A tryptophan on a strand, with an arginine and a phenylalanine just before it, marks this site on an endonuclease domain-containing protein from a Deltaproteobacteria bacterium. The binder is a nanobody. All structures and outcomes here come from computational prediction, and real binding may differ.

The target, possibly one domain of the protein: MSKANRFTLRERARQLRRDQTVAEKTLWARLRSRQLNGFKFRRQFVIGHFITDFCCCKQRLVVVEIDGGQHASKTATDETRSAFLRSRGYKVLRFWDNEVFENIDGVLEQIAQALNDAARNQNPHPFPSPSGRGL

The starting nanobody: QVQLVESGGGLVQAEGSLRLSCLVSGDSIGLGLLGWYRQAPGKQREFVARISSFGNTEYADSVRGRFTISKDNSKKTLYLQMGSLQPEDTAVYYCRLELYYDYWGQGTQVTVSS

A model of the two together, with the target as the first chain:
């Protein structure tokens, strides 16, 4: 991406942070300042050509998106976005506005599980059981 | 690792009904965003219906009021109840799980004759 294109995306990301939806503000109030198990999230973070709602990008490569209910008309664009993010190793979670409003604790539990699962390149099998050796 | 297997497709007359099933292997059915998509001959795959891990549903406008998505976590099965079927509903229907990665089934054919 050219330097000019990257600057434009960063400026647009700053504008989006000023215009956050109520659902985005509600979730950010619970993610900010490392409140979720010490993980640092950033808002409206740029990854490649896409502006993500929330990202824990340094520690776990987890993206969280909040949908306002219009994504039925964006299937092809959603597929391109998701494929790009996942090709770069990101786990992508999506929640609806009403899920944030009505069950924020459940949303946070799923985000926390994604962060734990994202640590997984090292979750080796437990110690071999006493019966783990076959002949 | 995760496998999705659709069933319940077939040939049905217009105004008829079908129920599609998608068996989800593993313990993933209670956590992800499950959905149905369809692809008619010569067209791009399109969204049909979606159900979240919390039970919230979303429908494409073309099927709202005619189709009902549901799931049974104990049976590890996603359902699509299709009513008032029309020839334009003819397509291959795919089950999708969006958890951390994107999983797709192999599809089941639905054909609605006039």
């Amino acid at each position: 991406m050219s330097k000019a294109n990257r600057f434009t995306l960063r400026e647009r990301a700053r504008q989006l942070r000023r215009d956050q939806t109520v659902a985005e503000k509600t979730l950010w109030a619970r993610l900010r300042s490392r409140q979720l198990n010490g993980f640092k999230f950033r808002r409206q973070f740029v990854i490649g050509h896409f502006i993500t709602d929330f990202c824990c990008c340094k520690q776990r490569l987890v993206v969280v998106e909040i949908d306002g209910g219009q994504h039925a008309s964006k299937t092809a664009t959603d597929e391109t976005r998701s494929a790009f993010l996942r090709s770069r190793g990101y786990k992508v979670l999506r929640f609806w506005d009403n899920e944030v409003f009505e069950n924020i604790d459940g949303v946070l539990e799923q985000i926390a599980q994604a962060l734990n699962d994202a640590a997984r390149n090292q979750n080796p099998h437990p110690f071999p059981s006493p019966s783990g050796r076959g002949l | 690792q995760v496998q999705l297997v659709e069933s319940g497709g077939g040939l049905v007359q217009a105004e008829g009904s079908l129920r599609l099933s998608c068996l989800v292997s593993g313990d993933s059915i209670g956590l992800g965003l499950l959905g149905w998509y369809r692809q008619a001959p010569g067209k791009q795959r399109e969204f049909v219906a979606r159900i979240s891990s919390f039970g919230n549903t979303e429908y494409a406008d073309s099927v709202r009021g005619r189709f009902t998505i549901s799931k049974d976590n104990s049976k590890k099965t996603l359902y699509l109840q299709m009513g008032s079927l029309q020839p334009e509903d003819t397509a291959v229907y795919y089950c999708r799980l969006e958890l951390y990665y994107d999983y797709w089934g192999q599809g089941t054919q639905v054909t609605v004759s006039s």

Numbering runs sequentially along each chain and follows no antibody scheme. The nanobody's CDR1 and CDR2 gather around the target's W96, while CDR3 reaches the nearby strand and helices. All mutations are in the nanobody, and the starting design is the initial running best.

The first mutant changes F to M at position 54 in CDR2, where the ring nestles among the target's F95, E99, G106, V107 and Q110. It ranks lower, with no reliable pose. A flexible methionine probably fills this largely nonpolar hollow less well than a flat ring.

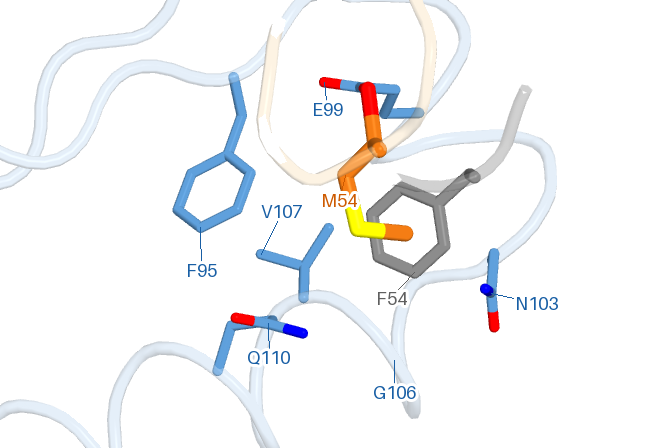
F to M at position 54 near target F95, E99, V107 and Q110, with the old side chain gray, the new one orange and target residues blue. Only one of the repeated predictions is pictured each time, with dashes for its possible hydrogen bonds; the text counts only contacts that most of the models share.

Three CDR3 mutations come together: Y to S at position 100, Y to L at 101 and D to T at 102. Y100 lies against the target's K91 and A114 and hydrogen-bonds to D117, while the other two graze R86. The set is predicted to diminish binding, and its placement is uncertain. Losing the large tyrosine at 100 is a plausible cause, though it is not tested alone.

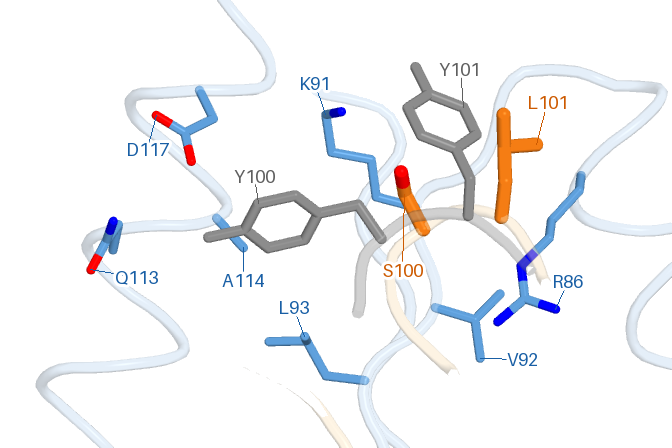
Y to S at position 100 and Y to L at 101, laid onto the earlier pose near target R86, K91, A114 and D117.

In CDR2, S to T at position 52 alters a residue that touches the target's W96 and hydrogen-bonds to E99. This mutant ranks lower and cannot be placed with confidence. Threonine keeps the hydroxyl, so its added methyl may crowd a tight spot.

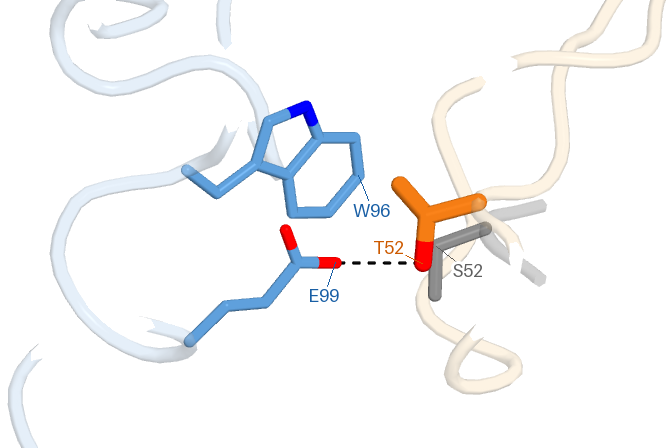
S to T at position 52 beside target W96 and E99.

Another mutant combines R to M at position 50 and T to F at 57, in CDR2, with R to Y at 96 in CDR3. R50 rests on the target's W96 close to R94, and T57 has no lasting contact. The nanobody's R96 forms a salt bridge with E79 but also sits near R86.

The combination ranks higher and becomes the running best. The pose shifts, with M50 brushing the target's W96, Y96 brushing K74 and F57 making no consistent contact. Relief of repulsion between arginines may outweigh the lost salt bridge, but no single mutation can be credited.

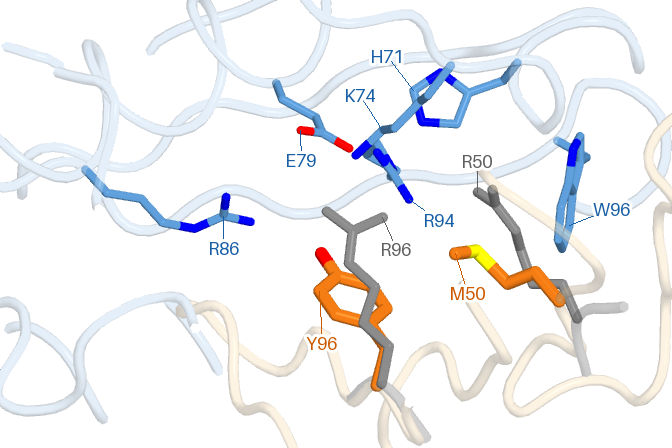
R to M at position 50 and R to Y at 96, with target K74, E79, R86, R94 and W96.

On this background come F to L at position 54, Y to F at 100 and Y to S at 101. F54 occupies its hollow, now also reaching the target's N103. Y100 lies along K91, L93 and A114, bonding to D117 and, backbone to backbone, to V92. Y101 skims R86 and K91. The mutant ranks far lower, and no dependable pose emerges. It loses both the ring at 54 and the hydroxyl at 100, and either could matter.

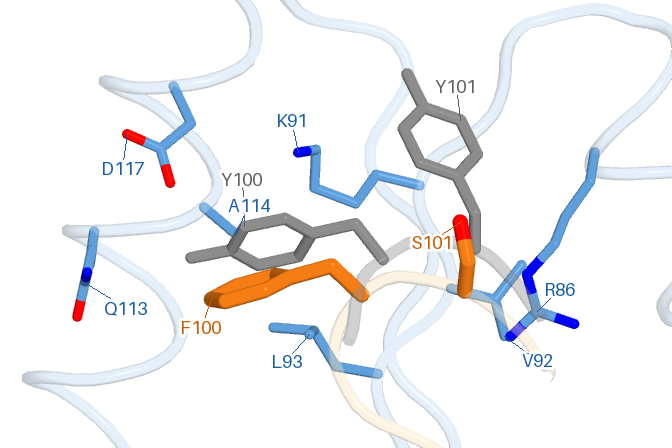
Y to F at position 100 and Y to S at 101, near target R86, K91, L93 and D117.

S to D at position 53 in CDR2 is paired with Y to F at 100. The serine hydrogen-bonds to the target's Q110, and the tyrosine to D117. Predicted binding diminishes sharply, with the pose unresolved. Phenylalanine has no hydroxyl to offer D117, and aspartate brings negative charge to a loop that faces E99, so both are suspects.

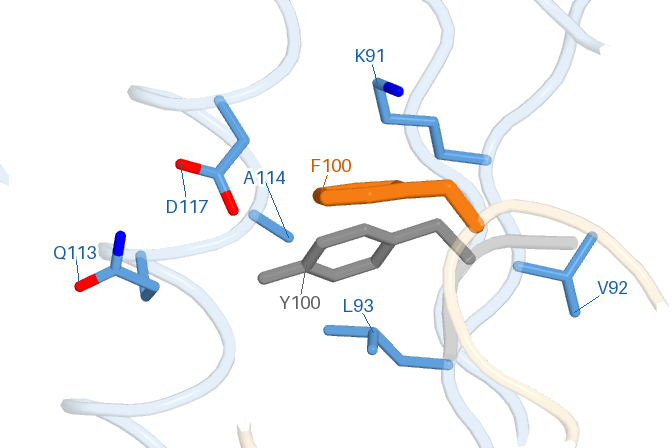
Y to F at position 100, laid onto the earlier pose near target K91, L93, A114 and D117.

S to W at position 52 accompanies Y to H at 101. S52 bonds to the target's E99, whereas Y101 has only glancing contact with R86 and K91. The pair ranks much lower and yields no trustworthy complex. If threonine is already too bulky at 52, tryptophan would fit worse, although the histidine may contribute.

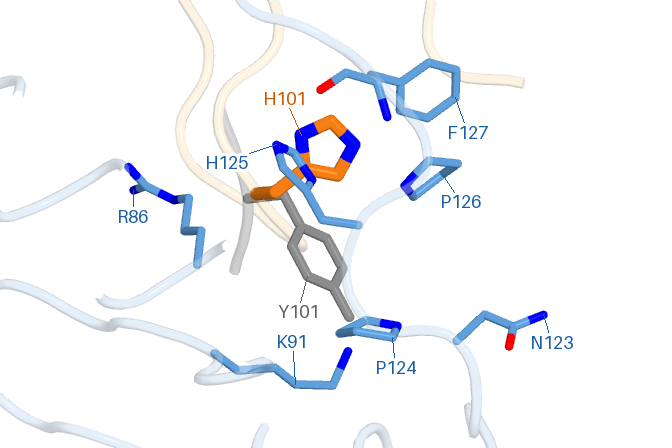
Y to H at position 101, laid onto the earlier pose near target R86, K91 and N123 to F127.

F to G at position 54 is tried with Y to F at 100, changing the ring beside the target's F95 and V107 and the tyrosine bonded to D117. These mutations are predicted to diminish binding greatly, and the nanobody finds no settled position. Glycine would leave the hollow empty, possibly compounding the loss of the hydroxyl.

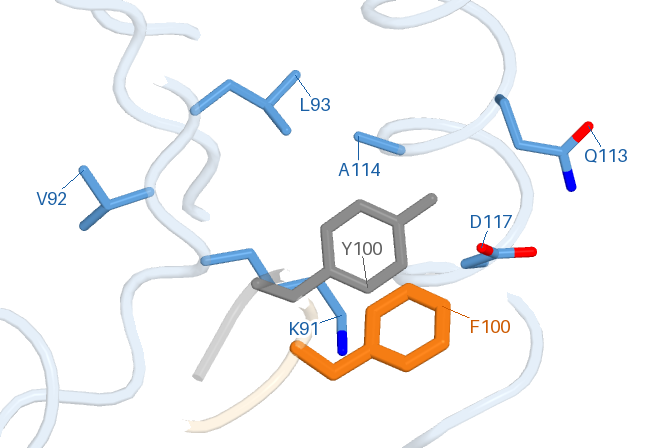
Y to F at position 100, laid onto the earlier pose beside target K91 to L93, Q113, A114 and D117.

The next mutant has L to F at position 31 in CDR1 and E to T at 58 in CDR2. L31 just reaches the target's Q110, and E58 lies against A72 and W96. It ranks far higher and takes over as the running best.

F31 now rests on the target's Q113, and T58 stays against W96. Elsewhere, the nanobody's Y96 settles against K74 and D102 forms a salt bridge with it, while E98 loses one with R86. A larger ring against the helix and a small neutral residue beside the tryptophan could each help, but their effects are not separated.

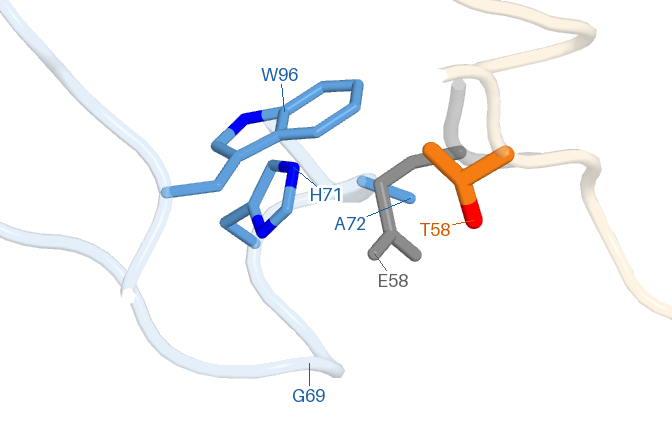
E to T at position 58 near target G69, H71, A72 and W96.

S to V at position 53 and F to H at 54 change the hydrogen-bond partner of the target's Q110 and the ring next to it. The result ranks far lower, without a credible pose. Valine's side chain cannot hydrogen-bond, and histidine is smaller and more polar than phenylalanine, so both may suit this patch poorly.

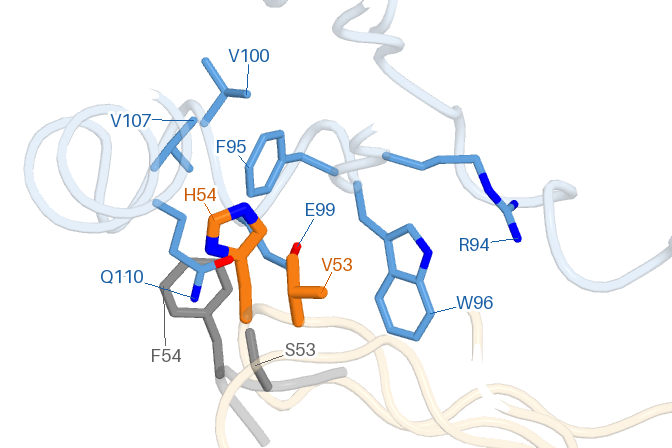
S to V at position 53 and F to H at 54, laid onto the earlier pose near target F95, E99, V107 and Q110.

F to L at position 31 restores the original residue, alongside Y to D at 101. The two rings lean on the target's Q113 and R86, respectively. A steep drop in binding is predicted. L31 touches Q110 and Q113, but D101 hardly reaches R86, and the framework's Y37 loses contact with K74. Aspartate apparently does not replace the ring's contact with arginine despite its opposite charge, though the reversion at 31 may share responsibility.

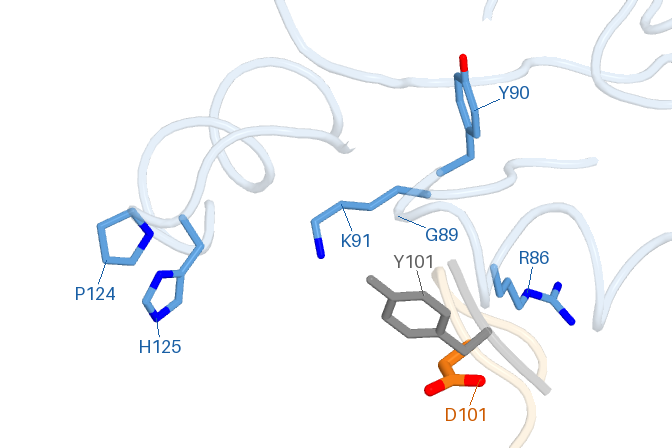
Y to D at position 101 near target R86, G89, Y90 and K91.

E to G at position 98 in CDR3 removes a side chain that lies against the target's R94 and forms a salt bridge with it. The mutation is predicted to boost binding and is carried into the running best.

G98 has no persistent contact, and the pose shifts. The nanobody's D102 now pairs with R94, Y37 moves from K74 to A76, and Y96 gives up its contact and hydrogen bond with K74. Glycine may give the loop room or flexibility to reseat while another acid serves the arginine.

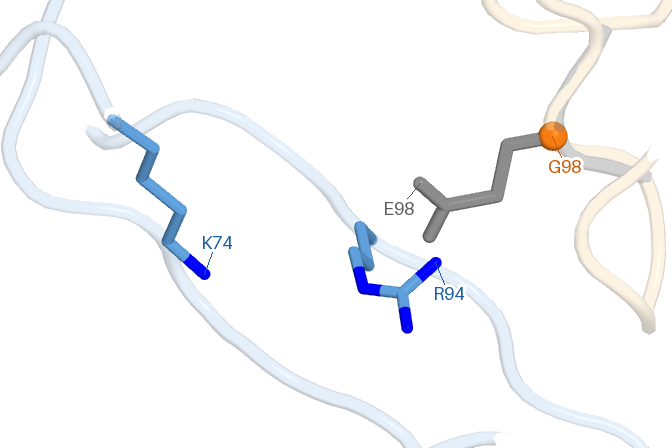
E to G at position 98, with target K74 and R94.

Y to I at position 96 replaces a ring that now only brushes the target's T77 and R94. The mutant ranks far lower, and its pose is unreliable. Such light contacts do not explain the loss, though the tyrosine may support the shape of CDR3.

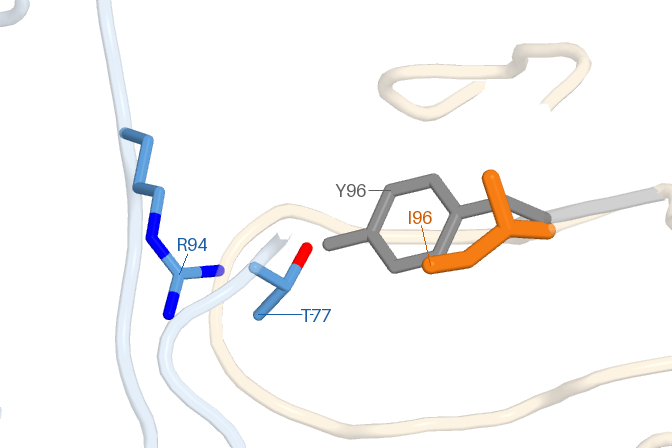
Y to I at position 96, laid onto the earlier pose near target T77 and R94.

Within CDR2, S to D at position 52 joins F to L at 57 and Y to F at 59. S52 touches the target's W96 and bonds to E99, F57 skims Q70 and W96, and Y59 has no regular partner. Together they rank much lower, leaving no convincing pose. Aspartate is larger than serine and would face the like charge of E99, making it the likeliest cause, though it is not isolated.

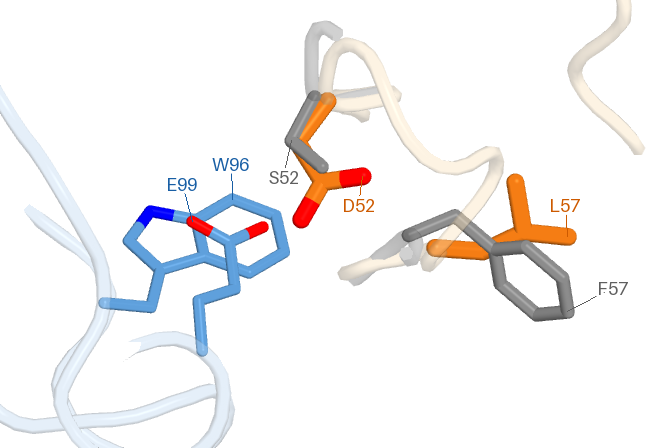
S to D at position 52 and F to L at 57, laid onto the earlier pose near target W96 and E99.

L to I at position 33 in CDR1 comes with T to E at 58. Both old residues contact the target's W96, and T58 also touches Q70 and hydrogen-bonds to its backbone. This mutant ranks lower. I33 meets R94 instead of W96, while E58 keeps W96 but loses Q70. Either the thinner cover on the tryptophan or the missing hydrogen bond could account for it.

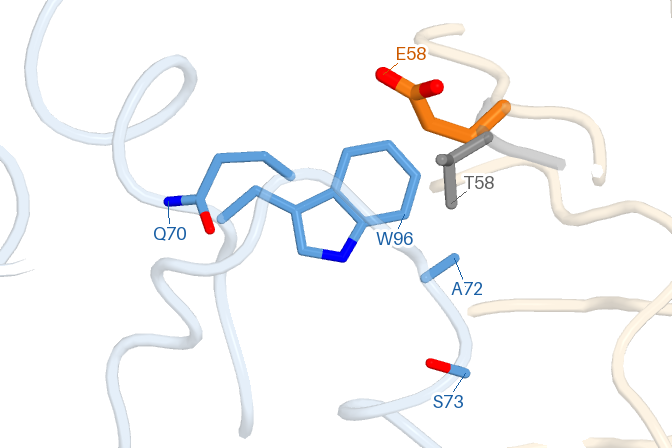
T to E at position 58 near target Q70, A72, S73 and W96.

The best design overall carries L to F at position 31, R to M at 50, T to F at 57, E to T at 58, R to Y at 96 and E to G at 98. It ranks far higher than the start, with a confidently predicted interface.

Its sequence: QVQLVESGGGLVQAEGSLRLSCLVSGDSIGFGLLGWYRQAPGKQREFVAMISSFGNFTYADSVRGRFTISKDNSKKTLYLQMGSLQPEDTAVYYCYLGLYYDYWGQGTQVTVSS

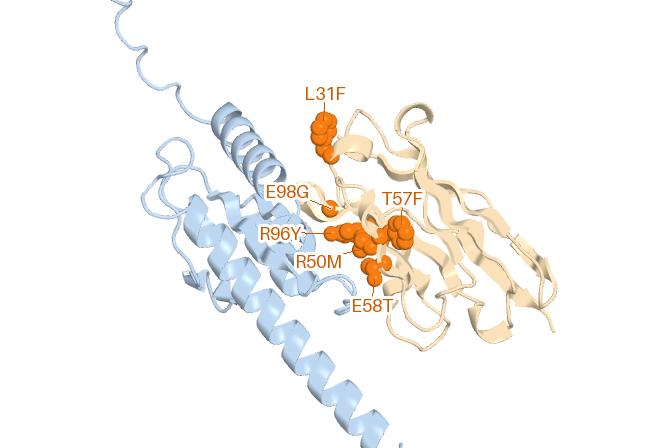
The whole final complex, with the target pale blue, the nanobody pale orange and the side chains that differ from the start as orange spheres.

The predictions favor a binder that surrounds the target's W96 with uncharged side chains, here L33, M50, S52, N56 and T58. Position 52 does best as a small serine bonded to E99, and position 54 as a phenylalanine in the hollow by F95 and V107. S53 supplies a hydrogen bond to Q110.

In CDR3, the favored design keeps Y100 along the target's strand and bonded to D117, Y101 against R86, and D102 paired with R94, although these are never changed singly. Single mutations support glycine over glutamate at 98 and tyrosine over isoleucine at 96. The framework adds F47 against the target's K74 and T75, and a salt bridge from R45 to E79.

The predictions argue against bulk or negative charge at 52, against replacing F54 and, less directly, against arginines facing the target's R86 and R94. They do not favor keeping every salt bridge, since each improvement gives one up.